Student: The target is an acetyltransferase and methyltransferase-like protein from Mameliella: MTGFATERLRVTPWEAALNDPASRPALEKRLAQILTPPVLQPLPPSVQLDETEKRIANWIAARRAVSDVWLVETDGILIGLLMLFSYPEGDENCAHLGYLFAEEAWGKGYATELVQGLVAHLDGTARITLLAGVDRSNPASARVLEKSGFRPDPETTSADTLRFRRSPP
The starting 79-residue minibinder is: SVNYREVLKHVDMKPFKEVILSMPKGLTFEEGYDLFKKSGDYERIKKLTKEKVKKFNLTDEELEKVVYLMFLVMHDFYQ

Predicted starting complex, target first:
């Protein structure tokens, strides 16, 4: 819904850019550059690209159908996406957190900055319990979550996936 | 057209999570959804979901898509 900013990142809802004919083609082209096999490989099956000519448009439509999505930019350049799938669970408002970054943006601390910025933003606006899954082979992503106040969720953690939860203060 | 993203925010995910966690591990989405649709759980959960989202006045086809999308997301999260 709303955007936020961090030291280096500007995080804005993607809907305005998707609905603007002047910006939509450039956005699709940039997403095609970001959504490489290494970026997609650790993501769930439903987040993968199909093999059609319209794969980027189809990918956008699939994400848009279930998630709130934000563009993650630095210095006016799109370098990633933030995705939240929101749902109620009992009296709690919950959201599953997903994010991805272009390969050239890796190793620069952007993921930690994004997640900490999101947590600070949500704590100031709503009480949201965050959940996330991380491939066991990806300890860097687990450390990002741990540094952001997430704790392991052993009841849902599996052999292949570590799962984490962060309750609002 | 239906804003499925907003509808999904009203769906009770708990019955979907319970069904998925009771299934064998390692199923593809198609295998899991087929088992779910053939089980007695599908009609029960569809009925529960209909009550949760009734303010949207969905057709049966639209309601089935809501159930499909929620199962897809929960399968990704917990399978």
Where do they meet?

Tutor: Binder helix 1 lies along target residues 64 to 68, helix 2 meets target Tyr87 and Glu89, and helix 5 covers target Ser46, Val66, Phe85 and His96. All structures and outcomes here are computed, not measured.

Student: The first replacement is K52R, in helix 4, where lysine has no steady contact. Is the variant a stronger or weaker candidate?

Tutor: Stronger, by prediction, so it becomes the incumbent. Arginine only grazes target Pro88, which hardly explains the gain.

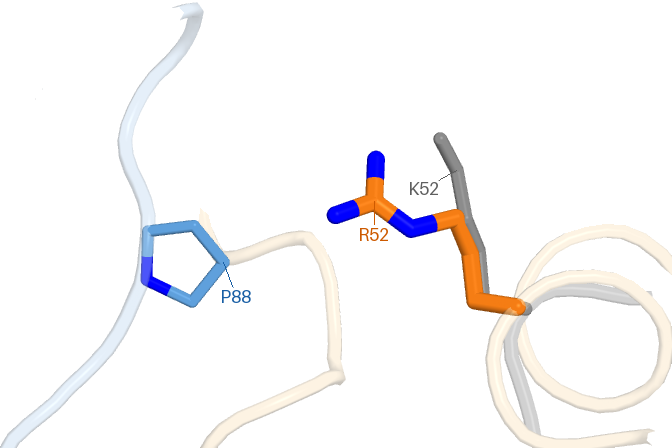
K52R near target Pro88, with the old side chain gray, the new orange and the target blue. Only one of the repeated predictions is pictured each time, with dashes for its possible hydrogen bonds; some don't hold up in repeat predictions, and the text doesn't count them.

Student: Binder Val73 rests against target Val66 and Phe85. What affinity change is expected from V73Y?

Tutor: None to speak of, so valine stays. Tyrosine keeps both contacts, reaches target Ser46 and hydrogen-bonds to Arg63, apparently fitting without net benefit.

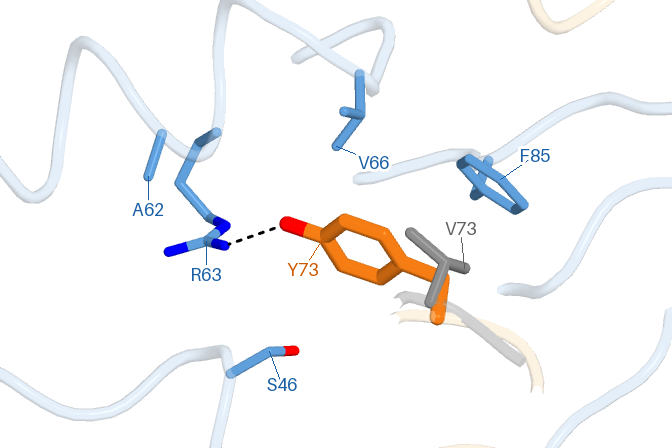
V73Y with target Ser46, Arg63, Val66 and Phe85.

Student: Binder Arg5 forms salt bridges with target Glu15 and Asp68 and hydrogen-bonds to Arg64's backbone. How does R5K alter recognition?

Tutor: Predicted recognition is unchanged, and arginine stays. Of those links, lysine keeps only the Asp68 bridge, which may suffice.

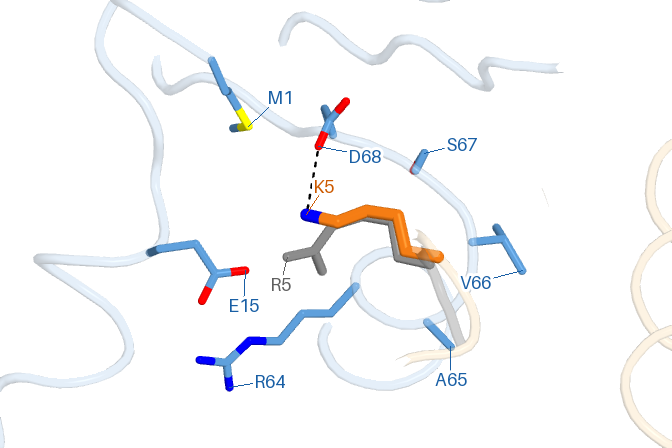
R5K with target Glu15, Arg64 and Asp68.

Student: What would you expect from Y4E+D12L+L72M+F77S? The original residues respectively graze target Ala65, graze Pro88, touch Ser46, and lie against Phe85 and His96.

Tutor: Probably much weaker binding, with no reliable pose predicted. Losing the ring of binder Phe77 could matter, but no replacement is isolated.

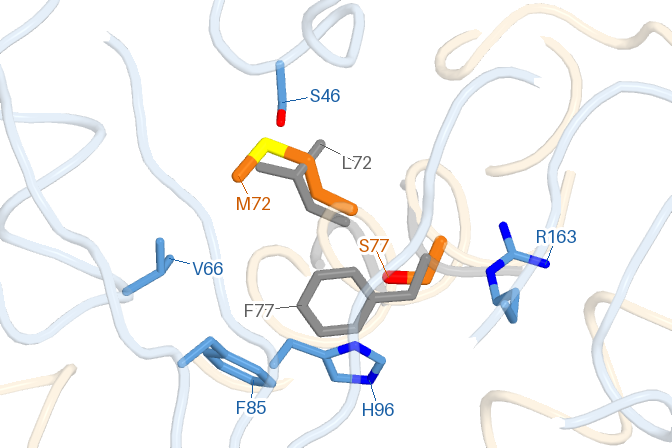
F77S and L72M with target Ser46, Phe85 and His96.

Student: How would R5K+H10T+D34E+R52K change the interaction? Binder Arg5 has its bridges, His10 and Arg52 brush target Pro88, and binder Asp34 has no steady partner.

Tutor: No change is predicted, so the incumbent stays. Binder Lys5 bridges to target Asp68, threonine still brushes Pro88, and the other two lack steady contacts. Arginine's advantage at 52 may depend on context.

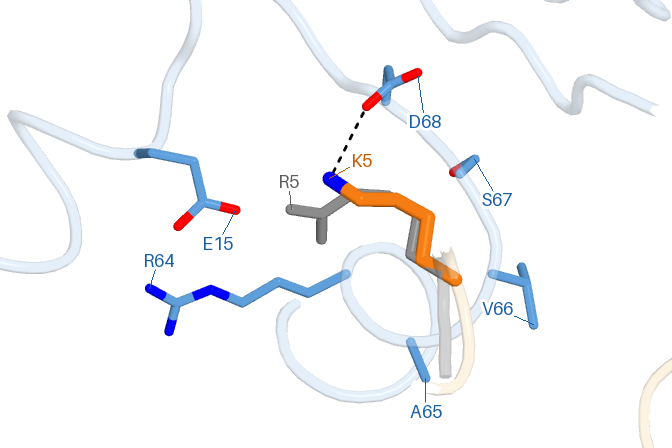
R5K with target Glu15 and Arg64 through Asp68.

Student: Binder Arg5 and Lys9 pair with target Asp68, binder Asp12 skims target Pro88, and binder Lys17 pairs with target Glu89. Is R5K+K9S+D12L+K17R stronger or weaker?

Tutor: Weaker, the prediction suggests. Positions 5 and 17 keep those pairings, leucine loses contact, and serine cannot form a salt bridge, a plausible cost.

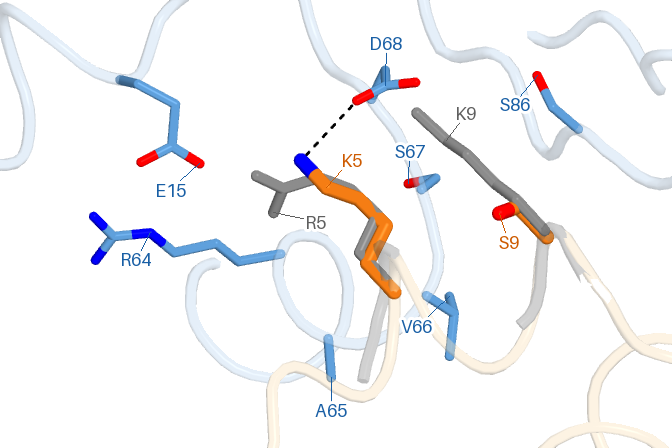
R5K and K9S with target Glu15, Asp68 and Ser86.

Student: What is the expected affinity change for R5W+K9N+F77I+Y78W? The first two positions bridge to target Asp68, and the last two contact His96.

Tutor: A large predicted decrease, with no dependable placement. Removing two positive charges while reshaping the aromatic pair may undermine both patches.

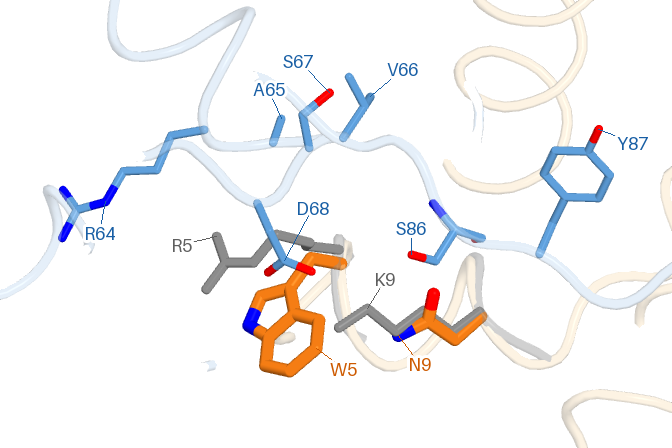
R5W and K9N laid onto the incumbent's pose, with target Val66, Asp68 and Ser86.

Student: Binder Lys9 contacts target Asp68 and Ser86, and binder Val73 contacts target Val66 and Phe85. How does K9N+V73I alter recognition?

Tutor: Modelled recognition worsens greatly. Isoleucine keeps valine's contacts, but asparagine loses the bridge, and binder Arg5 releases target Glu15. I suspect the missing charge, though isoleucine may contribute.

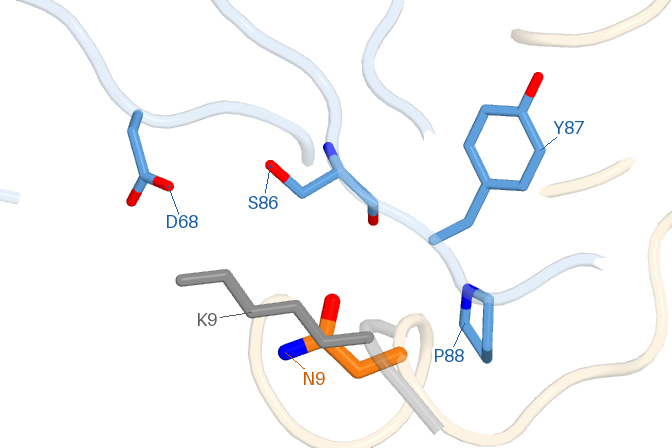
K9N with target Asp68, Ser86 and Pro88.

Student: Binder Met13 leans on target Tyr87 and Glu89. What should M13F do to binding?

Tutor: Weaken it sharply, by prediction. Phenylalanine keeps both neighbors, but binder Met74 loses target Phe85. Perhaps the rigid ring disturbs nearby packing.

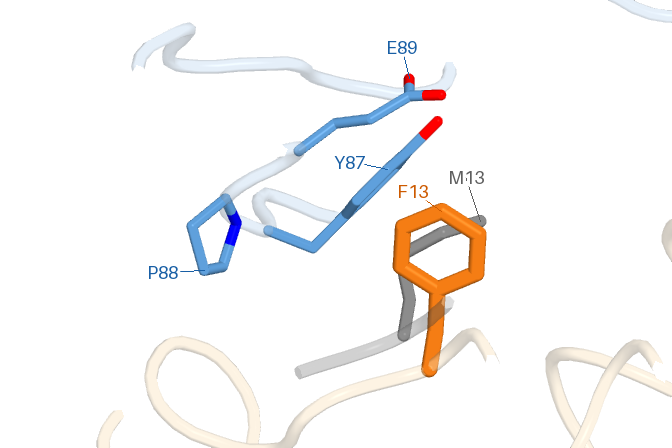
M13F with target Tyr87, Pro88 and Glu89.

Student: Binder Arg52 grazes target Pro88, and binder Met74 meets target Phe85. How would R52T+M74F change the interaction?

Tutor: It is predicted to strengthen it, and both replacements enter the incumbent. Threonine has no steady contact, while phenylalanine touches target Phe85 and Tyr87. Aromatic packing is the likelier cause, though not isolated.

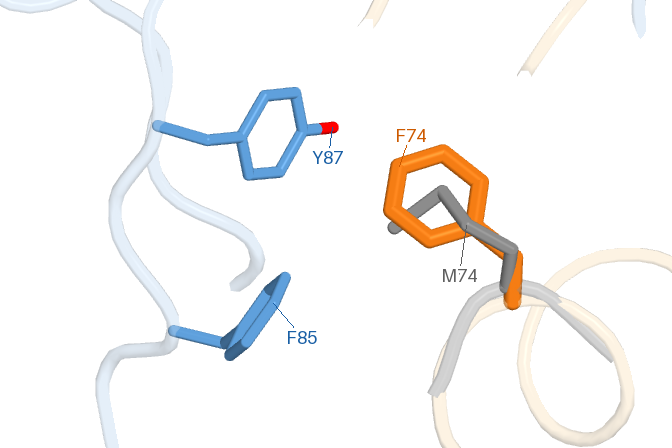
M74F with target Phe85 and Tyr87.

Student: Is K9E+V73L+D76L+F77Y a stronger or weaker candidate? The current partners include target Asp68, Val66, Ser46 and His96, respectively.

Tutor: Far weaker in the prediction, with no trustworthy pose. Glutamate may repel target Asp68, and leucine cannot reproduce aspartate's side-chain hydrogen bond to Ser46.

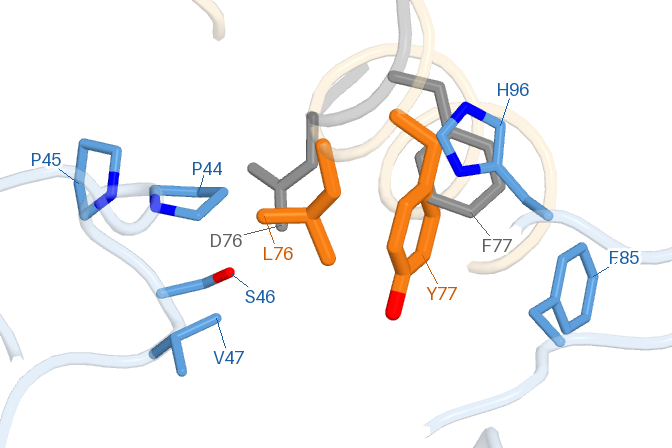
F77Y and D76L with target Pro44, Ser46, Phe85 and His96.

Student: Binder Tyr68 has no lasting target contact. What affinity change is expected from Y68E?

Tutor: A predicted decrease. Glutamate has no partner either, but contacts elsewhere with target Glu89 and Thr156 are lost. Tyrosine may support the binder's own shape.

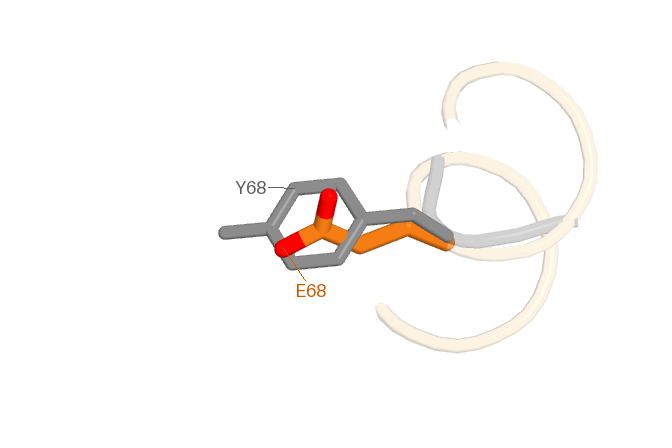
Y68E, with no target residue close enough to draw.

Student: Binder Arg5 bridges to target Glu15 and Asp68, and binder Phe77 sits against target Phe85 and His96. How does R5Q+F77E alter recognition?

Tutor: Computed recognition is much worse. Glutamine hydrogen-bonds to target Asp68 but loses both bridges. Glutamate loses target Phe85 and pairs with Arg163. Either change could hurt.

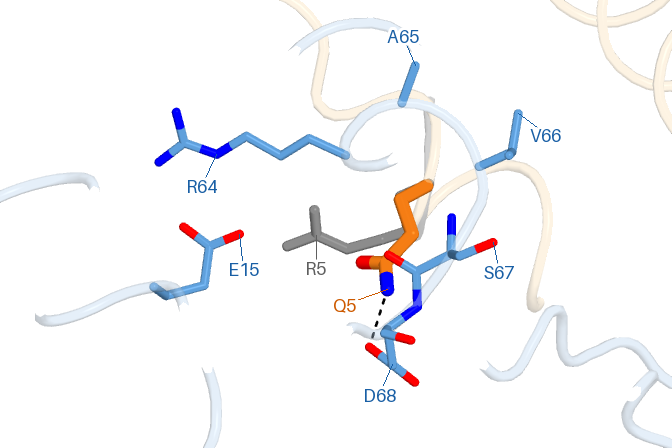
R5Q with target Glu15, Ser67 and Asp68.

Student: What would you expect from F77E alone, replacing that same ring?

Tutor: Weaker predicted binding, though less so than last round, suggesting R5Q adds its own cost. The new bridge to target Arg163 apparently cannot repay the lost aromatic packing.

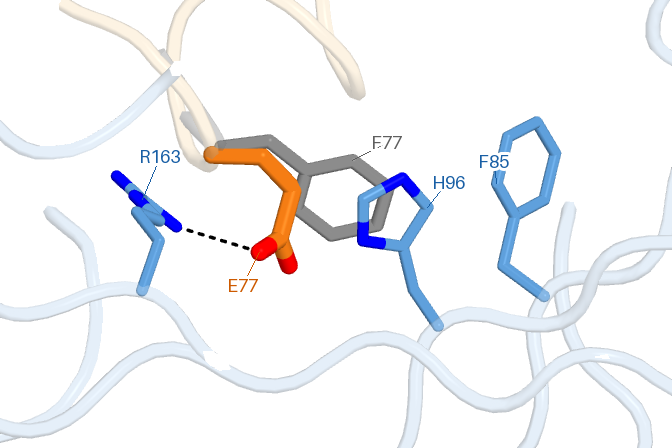
F77E with target Phe85, His96 and Arg163.

Student: How would M13G+K37Q+T52R+L72Q change the interaction? The methionine touches target Phe85 and Tyr87, the leucine touches Ser46, and the middle two lack steady partners.

Tutor: It should strengthen it, by prediction, and all four carry forward. Glycine retains a backbone hydrogen bond to target Pro88, which arginine grazes. Binder Gln72 keeps target Ser46, while binder Gln37 stays clear. Binder Met70 gains target Phe85 and Tyr87, and binder Phe74 gains target His96. Glycine may make room for helix 5, but the credit belongs to the set.

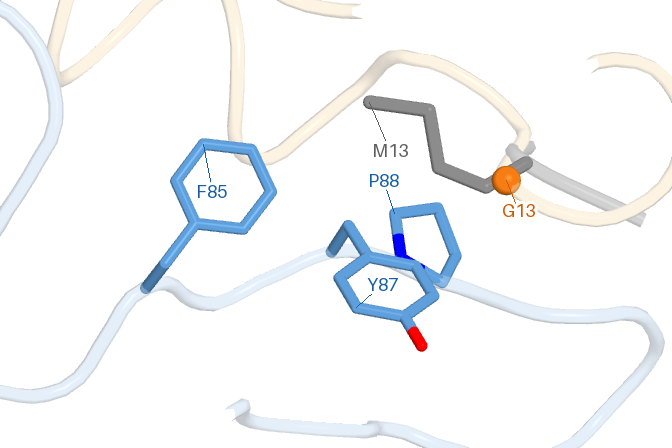
M13G with target Phe85, Tyr87 and Pro88.

Student: Is R5F+V11I+E30D+F74M stronger or weaker? The arginine has its bridges, the valine skims target Tyr87 and Pro88, the glutamate has no steady partner, and the phenylalanine meets target Tyr87 and His96.

Tutor: Much weaker, as modelled. Binder Phe5 packs without salt bridges, and methionine loses target His96. Both losses plausibly matter, since contacts at 11 and 30 are unchanged.

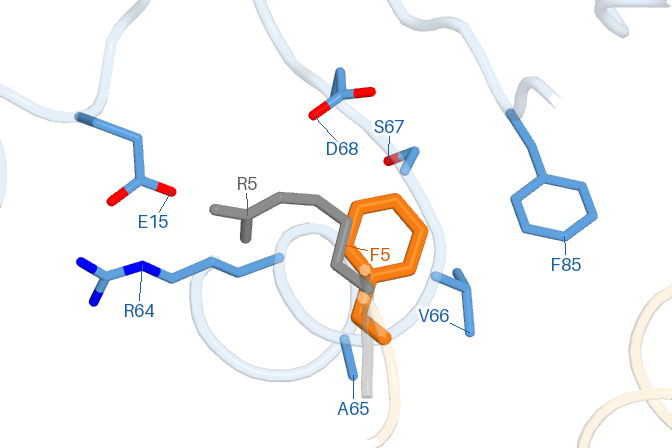
R5F with target Glu15, Val66, Asp68 and Phe85.

Student: What affinity change is expected for R5I+D12P+D76N+F77N? Besides arginine's bridges, these positions respectively graze target Pro88 through Gly90, hydrogen-bond to Ser46, and nestle against His96, Leu131, Ala132 and Arg163.

Tutor: A large predicted decrease. Proline still grazes target Pro88 and binder Asn76 keeps its contacts. Isoleucine loses the bridges and binder Asn77 packs against only target His96, the likelier causes.

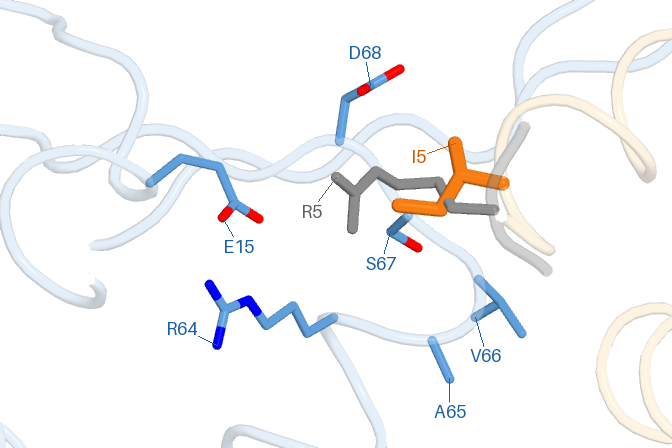
R5I with target Glu15, Val66, Ser67 and Asp68.

Student: Which design ranks highest overall?

Tutor: The one carrying M13G+K37Q+K52R+L72Q+M74F, predicted to be far better than the start: SVNYREVLKHVDGKPFKEVILSMPKGLTFEEGYDLFQKSGDYERIKKLTKERVKKFNLTDEELEKVVYLMFQVFHDFYQ

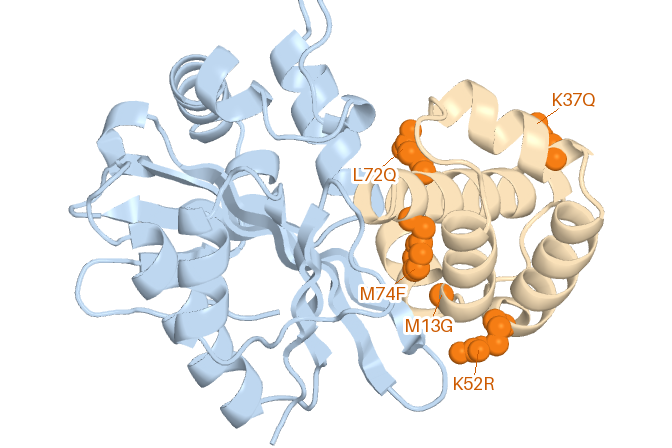
The final complex, with the target pale blue, the binder pale orange and side chains differing from the start as orange spheres.

Student: What does this target want from a binder?

Tutor: The predictions favor positive side chains at binder positions 5 and 9, facing target Asp68, with arginine or lysine serving at 5. On helix 5 they favor a hydrophobic face of Met70, Val73, Phe74 and Phe77, covering target Val66, Phe85, Tyr87 and His96. The best design also hydrogen-bonds from position 76 to target Ser46 and has glycine at 13, though neither is tested alone.

They argue against removing those positive charges, putting phenylalanine at 13 or making 77 polar. They also disfavor trading binder Tyr68 for glutamate, even though it makes no steady contact with the target.